Designing a minibinder for a winged helix-turn-helix regulator

A tryptophan on a strand, just past a short loop, is the most distinctive residue of this site. The target is a winged helix-turn-helix transcriptional regulator from Actinomycetes, and the binder is a 94-residue miniprotein that meets it with two helices. All structures and binding outcomes here come from a prediction model, with nothing measured experimentally.

Target sequence: MSNQSNEVVVDCARTFAIDHNLTAAQAPQLAAAFKALGDPVRLRLVAMIAANAGDAVCVCDLSEPFELSASTMSHHLKVLREAGLVSHERRGTWVYYRLNDETFTSLSQVLLLRQAVQ

Starting binder: SEDERRLIANRIRRAEFEAEMEAAFDELEEAEEEFDAVAEAQARGEIPPEFTDEEIDAIEGEFMKAYFELQHIVRDEMREFERLERRLLRRIAR

Structure prediction before any mutation:
Amino acid sequence: MSNQSNEVVVDCARTFAIDHNLTAAQAPQLAAAFKALGDPVRLRLVAMIAANAGDAVCVCDLSEPFELSASTMSHHLKVLREAGLVSHERRGTWVYYRLNDETFTSLSQVLLLRQAVQ
Amino acid sequence: SEDERRLIANRIRRAEFEAEMEAAFDELEEAEEEFDAVAEAQARGEIPPEFTDEEIDAIEGEFMKAYFELQHIVRDEMREFERLERRLLRRIAR
């Protein structure tokens, strides 16, 4: 594997994998992102952050509609961050969240697979 | 007036609280940066493995939880400072 032999990368096989909208390197990252979104709370959190037109959302505003413990809310946010879907930043004494646009662009491209064939 | 003195005192307490919370966030960020440096050095093989992947994940979870908890302290105290300010300003306007 460490030896860059070209027999494994026969152009037909390599072209076939690339031409199907996903590389072998991209699939695990995108699968993890889809798994992270496969939860009602996390999907709502993403939707709330998205609704702020590309600006950051304060973590307190994110948690206010939920009646969940601090541990549960921080777990959901950690799962989203580890999946590359959100990032956080501190502004003074306030913690804010925003979407990672690159990740969501990649997810959108996978979901539009039928359209891309046309 | 007594309400005006209370308003000034409330604003001073708010500023002191904000400075305290900024220091607490600074300490938390500093600790997280130190841990991240150790975890990165371990990943590069610069130090012997001190932490398993599971331990690193757990410590990162504790940092996320600490940020969340600090934020809720700030939100709760700021709501109290704001409620009192609004009440005092209304009384002074009369």

The target's Trp94 belongs to a strand-and-loop region running from Arg90 to Tyr97. The rest of the site is helical, spanning Val59 to Glu64 and Ala70 to Glu82. Every swap is in the binder, and each mutant is built on and compared with the running best, initially the starting design.

1. F25Y changes Phe25 in the binder's first helix, which rests against the target's Arg90, Thr93 and Val95. Our model suggests that the swap hinders recognition of the target. The mutant cannot be placed reliably, so no contacts explain the result, though the added hydroxyl may be hard to accommodate.

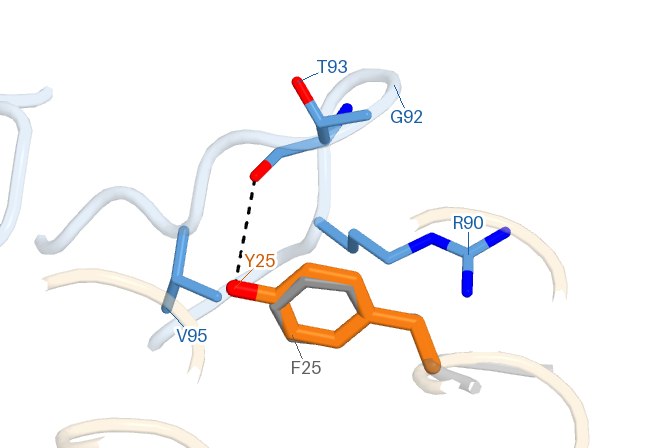
F25Y near the target's Arg90, Gly92, Thr93 and Val95, with the old side chain gray, the new one orange and target residues blue. Throughout, dashed lines are the polar contacts of just the one model drawn; the text goes by what most predictions agree on, which may be fewer bonds.

2. K65L replaces Lys65 in the second helix, which only grazes the target's Ser71 and Ser74. In our computational screen, it is predicted to strengthen binding greatly. Leu65 settles against the target's Ala70 and Ser74, whose small side chains probably suit a compact nonpolar partner better than a flexible, charged one. This mutant becomes the running best.

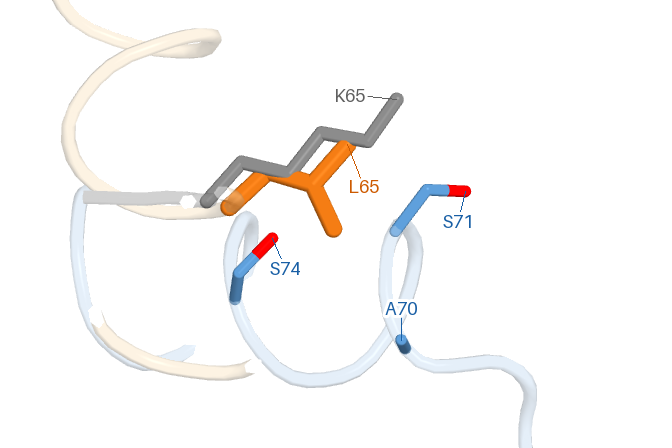
K65L with the target's Ala70, Ser71 and Ser74.

3. R75F alters Arg75, a second-helix residue lying against the target's Cys60 and Trp94. Once the swap is made, the predicted interaction is severely undermined. Phe75 keeps both partners, but the binder's Phe68 loses contact with the target's Ser63, and its His72 loses a hydrogen bond to that serine. A rigid ring may disturb the neighboring fit.

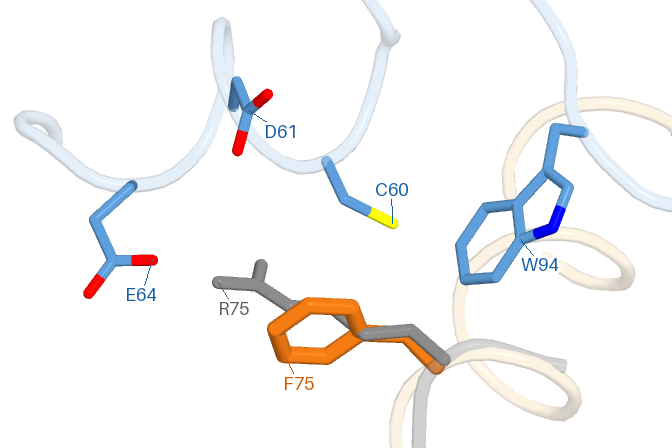
R75F with the target's Cys60, Asp61, Glu64 and Trp94.

4. F25L returns to the phenylalanine beside the target's Arg90, Thr93 and Val95. The variant is predicted to perform better than the running best. Leu25 keeps Arg90 and Thr93 but gives up Val95. The binder's Glu18 now reaches the target's Thr93, while its Gln71 leaves the target's Cys60. A smaller nonpolar side chain may let the first helix sit more comfortably along the loop. F25L is carried forward.

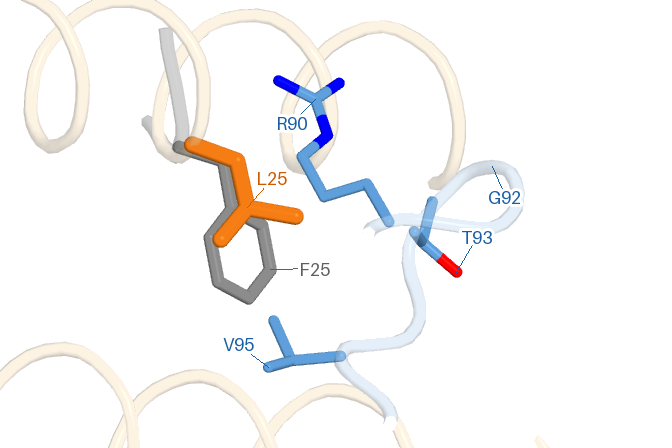
F25L with the target's Arg90, Gly92, Thr93 and Val95.

5. R75I puts a branched side chain where arginine meets the target's Cys60 and Trp94. The variant's predicted affinity decreases. Ile75 touches the same residues, but the binder's His72 loses both its contact with Cys60 and its hydrogen bond to the target's Ser63. As with phenylalanine, a greasy replacement seems unable to preserve the arrangement that a long, flexible arginine allows.

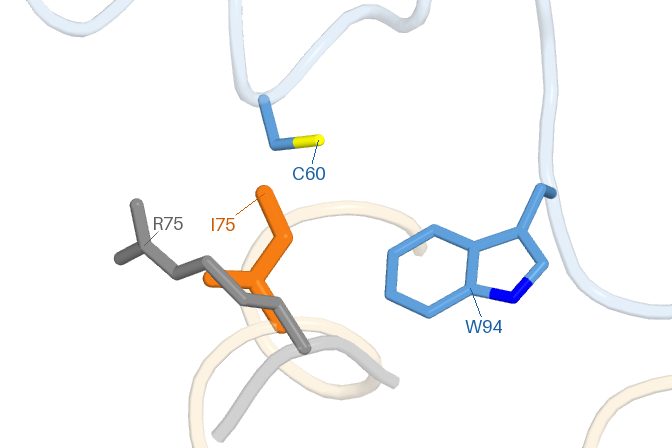
R75I with the target's Cys60 and Trp94.

6. E18D/E22R/E60S changes three glutamates. Glu18 touches the target's Thr93; Glu22 lies along Gly92 and Thr93, with a backbone hydrogen bond to Arg90; and Glu60, in the second helix, meets the target's Lys78 close to the like-charged Glu82. The computed outcome, relative to the running best, is a wash. Asp18 and Arg22 keep the old contacts, while Ser60 hydrogen-bonds to the target's Arg81 instead. These positions may be tolerant, or the effects may cancel. The swaps are not kept.

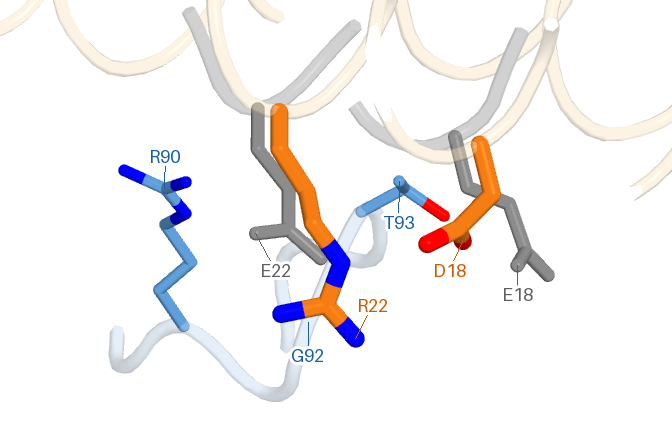
E22R and E18D with the target's Arg90, Gly92 and Thr93.

7. E22N alone shortens and neutralizes the glutamate beside the target's Arg90, Gly92 and Thr93. Our model suggests that it has no real effect on recognition. Asn22 keeps the backbone hydrogen bond and adds another bond to Arg90, but loses the loop contacts, plausibly an even trade. The running best retains Glu22.

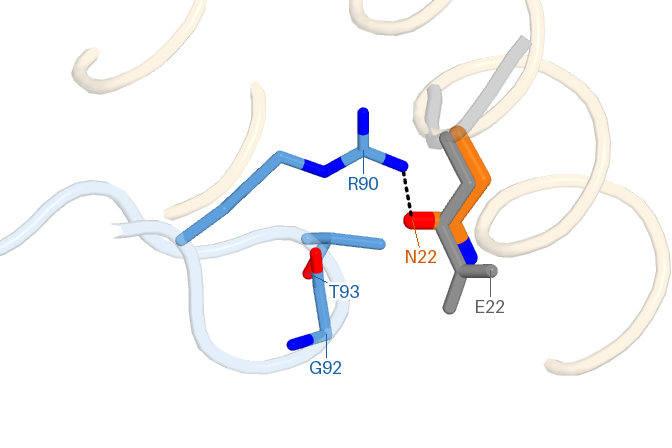
E22N with the target's Arg90, Gly92 and Thr93.

8. D26Q/E60I/L65R replaces Asp26, salt-bridged to the target's Arg90; Glu60, beside its Lys78; and Leu65, against its Ala70. The combination is predicted to weaken binding. Gln26 hardly reaches Arg90, Ile60 stays on Lys78, and Arg65 merely brushes the target's Ser71 and Ser74. The binder's Glu22 also loses its backbone bond. New links from the binder's Asp36 and Tyr67 to the target's Arg81 and His88, respectively, apparently fail to compensate. The lost salt bridge and the return of charge at position 65 are both suspects.

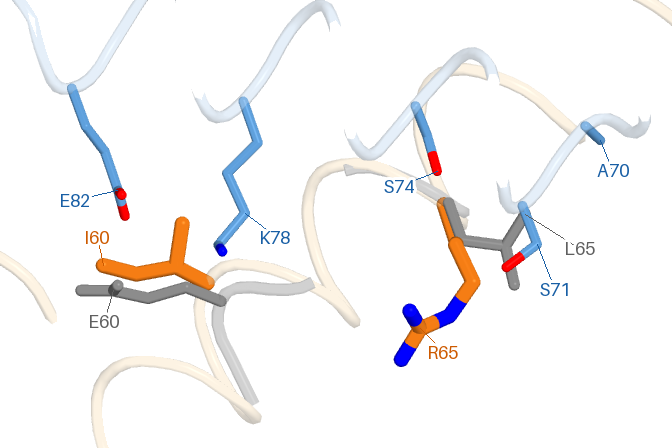
E60I and L65R with the target's Ala70, Ser71, Ser74, Lys78 and Glu82.

9. E22D/F68V/V74Q changes Glu22 by the target's loop; Phe68, which spans the target's Val59, Ser63, Ala70, Met73, Ser74 and Leu77; and the binder's Val74, against Thr93 and Trp94. With these swaps made, the modelled interaction is badly undermined. Asp22 gains a salt bridge to Arg90 and Gln74 hydrogen-bonds to Thr93, but Val68 only skims the target's Val59, Cys60 and Ser63, and other contacts rearrange. Removing the ring is the likeliest cause, although this mutant does not isolate it.

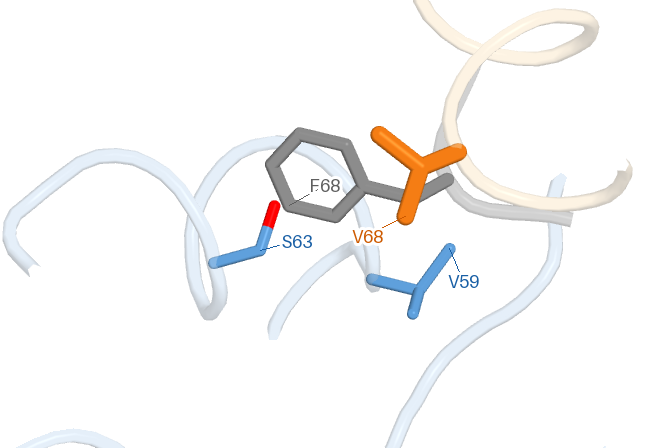
F68V with the target's Val59 and Ser63, the old binder laid onto the new pose.

10. D36E/F68Y/H72M changes Asp36, which has no lasting target contact; Phe68, on the target's helical patch; and His72, which touches the target's Cys60 and hydrogen-bonds to Ser63. This variant is expected to outperform the running best. Glu36 still has no steady partner, Tyr68 keeps the phenylalanine's contacts, and Met72 lies across the target's Val59, Cys60 and Ser63. The binder's Arg79 gains a salt bridge to the target's Glu64. Pliable methionine may cover this surface well, but the credit cannot be divided. All three swaps enter the running best.

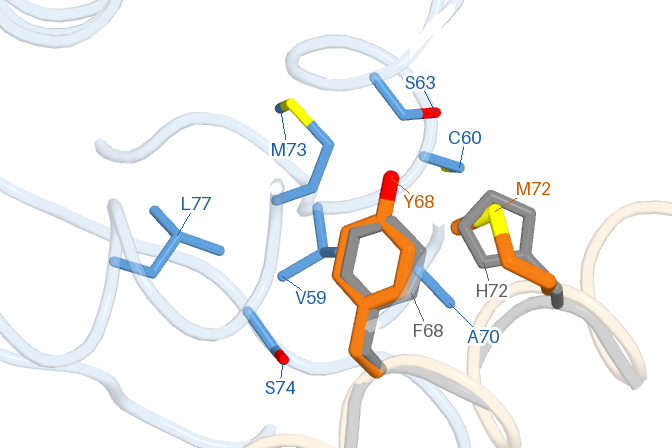
F68Y and H72M with the target's Val59, Cys60, Ser63, Ala70, Met73, Ser74 and Leu77.

11. E22T/M64Y/R75N replaces Glu22 at the target's loop; Met64, against the target's Leu77, Lys78 and Arg81; and Arg75, which now hydrogen-bonds to Ser63 as well as touching Cys60 and Trp94. Predicted affinity falls. Tyr64 adds contact with the target's Ser74 and a hydrogen bond to Arg81, and the binder's Glu29 leans on Arg90. However, Thr22 loses the backbone bond and most of its contact, and Asn75 lacks the Ser63 bond. Those losses may outweigh the gains.

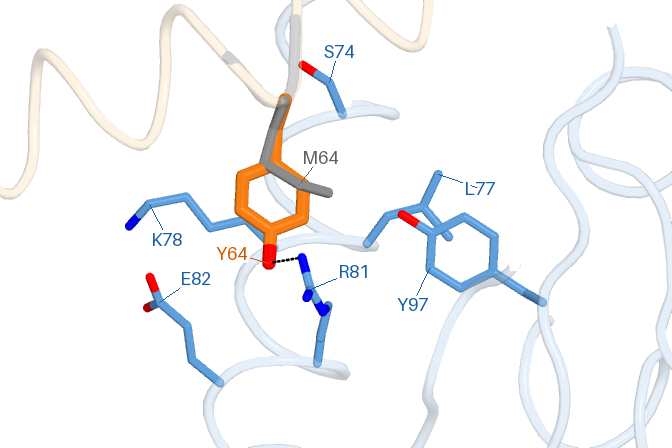
M64Y with the target's Ser74, Leu77, Lys78, Arg81, Glu82 and Tyr97.

12. L25E puts an acid in place of the leucine touching the target's Arg90 and Thr93. The computed outcome against the running best is a heavy loss, and no dependable binding arrangement emerges. Although a nearby arginine makes glutamate look attractive, this position probably covers nonpolar parts of the target's side chains, where shielding a charge from water is costly.

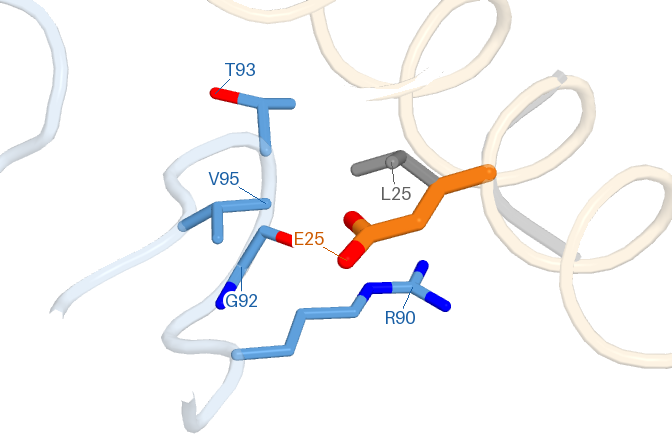
L25E laid onto the earlier design's pose, with the target's Arg90, Gly92, Thr93 and Val95.

13. E32L/M64L/M78F changes Glu32, marginally touching the target's Arg81; Met64, against its Leu77, Lys78 and Arg81; and the binder's Met78, against Trp94. Our model suggests that these swaps sharply hinder recognition. Leu32 remains marginal and Phe78 stays on Trp94, while Leu64 keeps only the target's Lys78. Leucine may lack methionine's reach, though either of the other swaps could contribute.

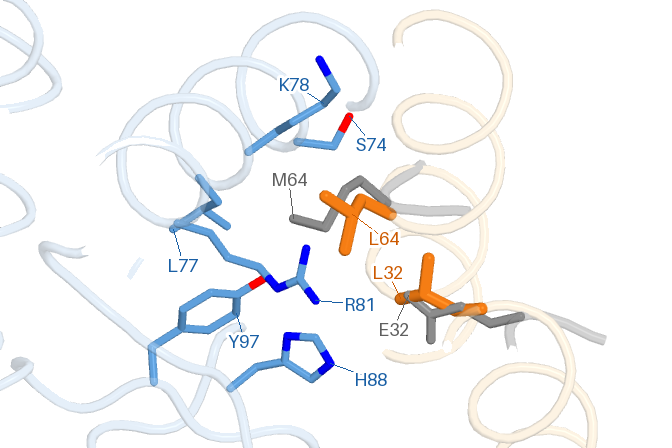
M64L and E32L with the target's Ser74, Leu77, Lys78, Arg81, His88 and Tyr97.

14. E22Q/D26E/L65H alters Glu22 and Asp26, both bonded to the target's Arg90, and Leu65, which now touches the target's Ala70, Ser71 and Ser74. The screen predicts much weaker binding and finds no trustworthy complex, leaving no contacts to interpret. A polar ring at position 65 would fit the pattern seen with lysine and arginine, but the cause is unresolved.

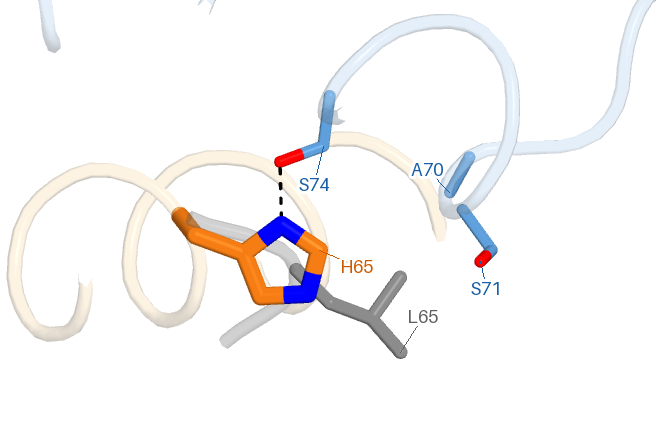
L65H with the target's Ala70, Ser71 and Ser74.

15. L25Y/M64E/Y68V replaces Leu25 beside the target's Arg90 and Thr93; Met64 on its Leu77, Lys78 and Arg81; and Tyr68 across its helical patch. Once they are swapped, the predicted interaction is greatly undermined. Tyr25 adds the target's Val95, and the binder's Glu64 leaves Leu77 but forms a salt bridge to Arg81 and a hydrogen bond to Tyr97. Val68 retains only the target's Ala70 and Ser74, and the binder's Glu22, Met72 and Arg75 each lose a contact. New polar bonds seem a poor exchange for broad nonpolar coverage.

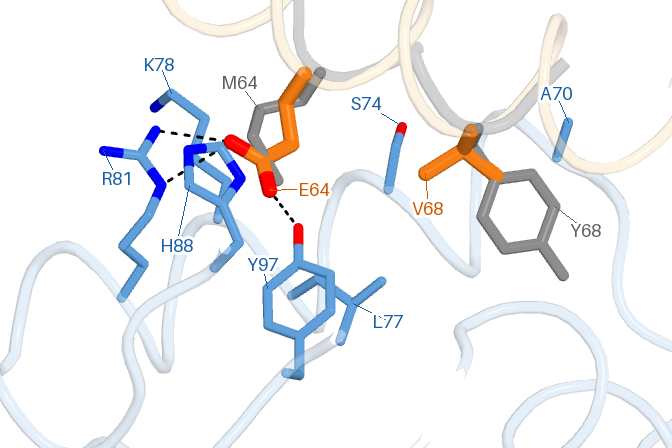
Y68V and M64E with the target's Ala70, Ser74, Leu77, Lys78, Arg81, His88 and Tyr97.

16. L65Q/Y68D/Q71E changes Leu65 and Tyr68, both on the target's helical patch, and Gln71, which touches the target's Val59, Trp94 and Val95 and hydrogen-bonds to the backbone of Thr93 and Val95. The variant is predicted to perform far worse than the running best, with no reliable placement on the target. Acids probably suit this largely nonpolar surface poorly, and a charged glutamate cannot donate hydrogen bonds as glutamine does, but no single swap can be blamed.

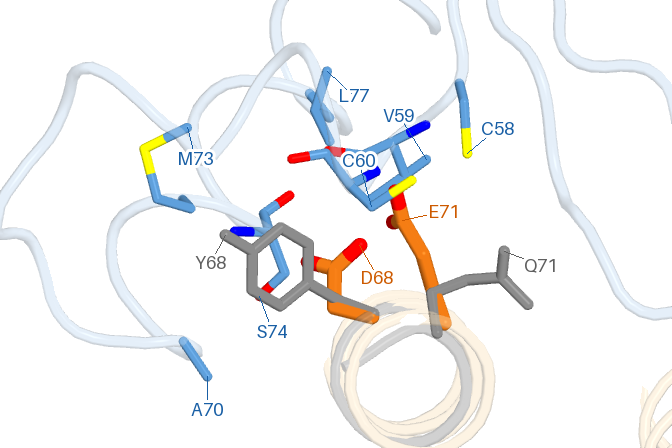
Y68D and Q71E laid onto the earlier design's pose, with the target's Cys58, Val59, Cys60, Ala70, Met73, Ser74 and Leu77.

The best design overall is mutant 10, carrying F25L/D36E/K65L/F68Y/H72M. It is predicted to bind far better than the start, with a confidently modelled interface.

Final binder: SEDERRLIANRIRRAEFEAEMEAALDELEEAEEEFEAVAEAQARGEIPPEFTDEEIDAIEGEFMLAYYELQMIVRDEMREFERLERRLLRRIAR

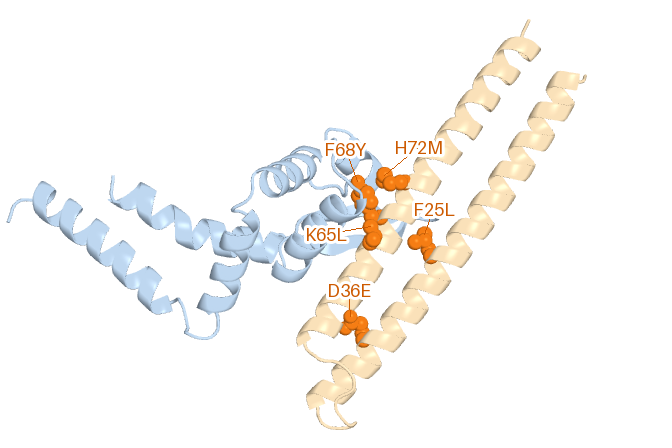
The whole final complex, with the target pale blue, the binder pale orange and side chains that differ from the start as orange spheres.

For this target, the predictions favor nonpolar coverage by the binder's second helix. Leucine at 65, against the target's Ala70, has the clearest support. An aromatic at 68 spans the patch around Val59, Met73 and Leu77, with methionines at 64 and 72 alongside, though evidence for these comes from combined swaps. Around the target's Trp94, the favored design retains the binder's backbone-bonding Gln71, nonpolar Val74 and Met78, and long, flexible Arg75.

On the first helix, the predictions favor leucine at 25, while acids at 26 and 29 pair with the target's Arg90. The binder's Asp57 and Arg79 add salt bridges to the target's Lys78 and Glu64, though neither is swapped here. Positions 18, 22 and 60 appear to allow some variation. The predictions argue against tyrosine or glutamate at 25, charged or polar residues at 65, small side chains at 68, and hydrophobic replacements for Arg75.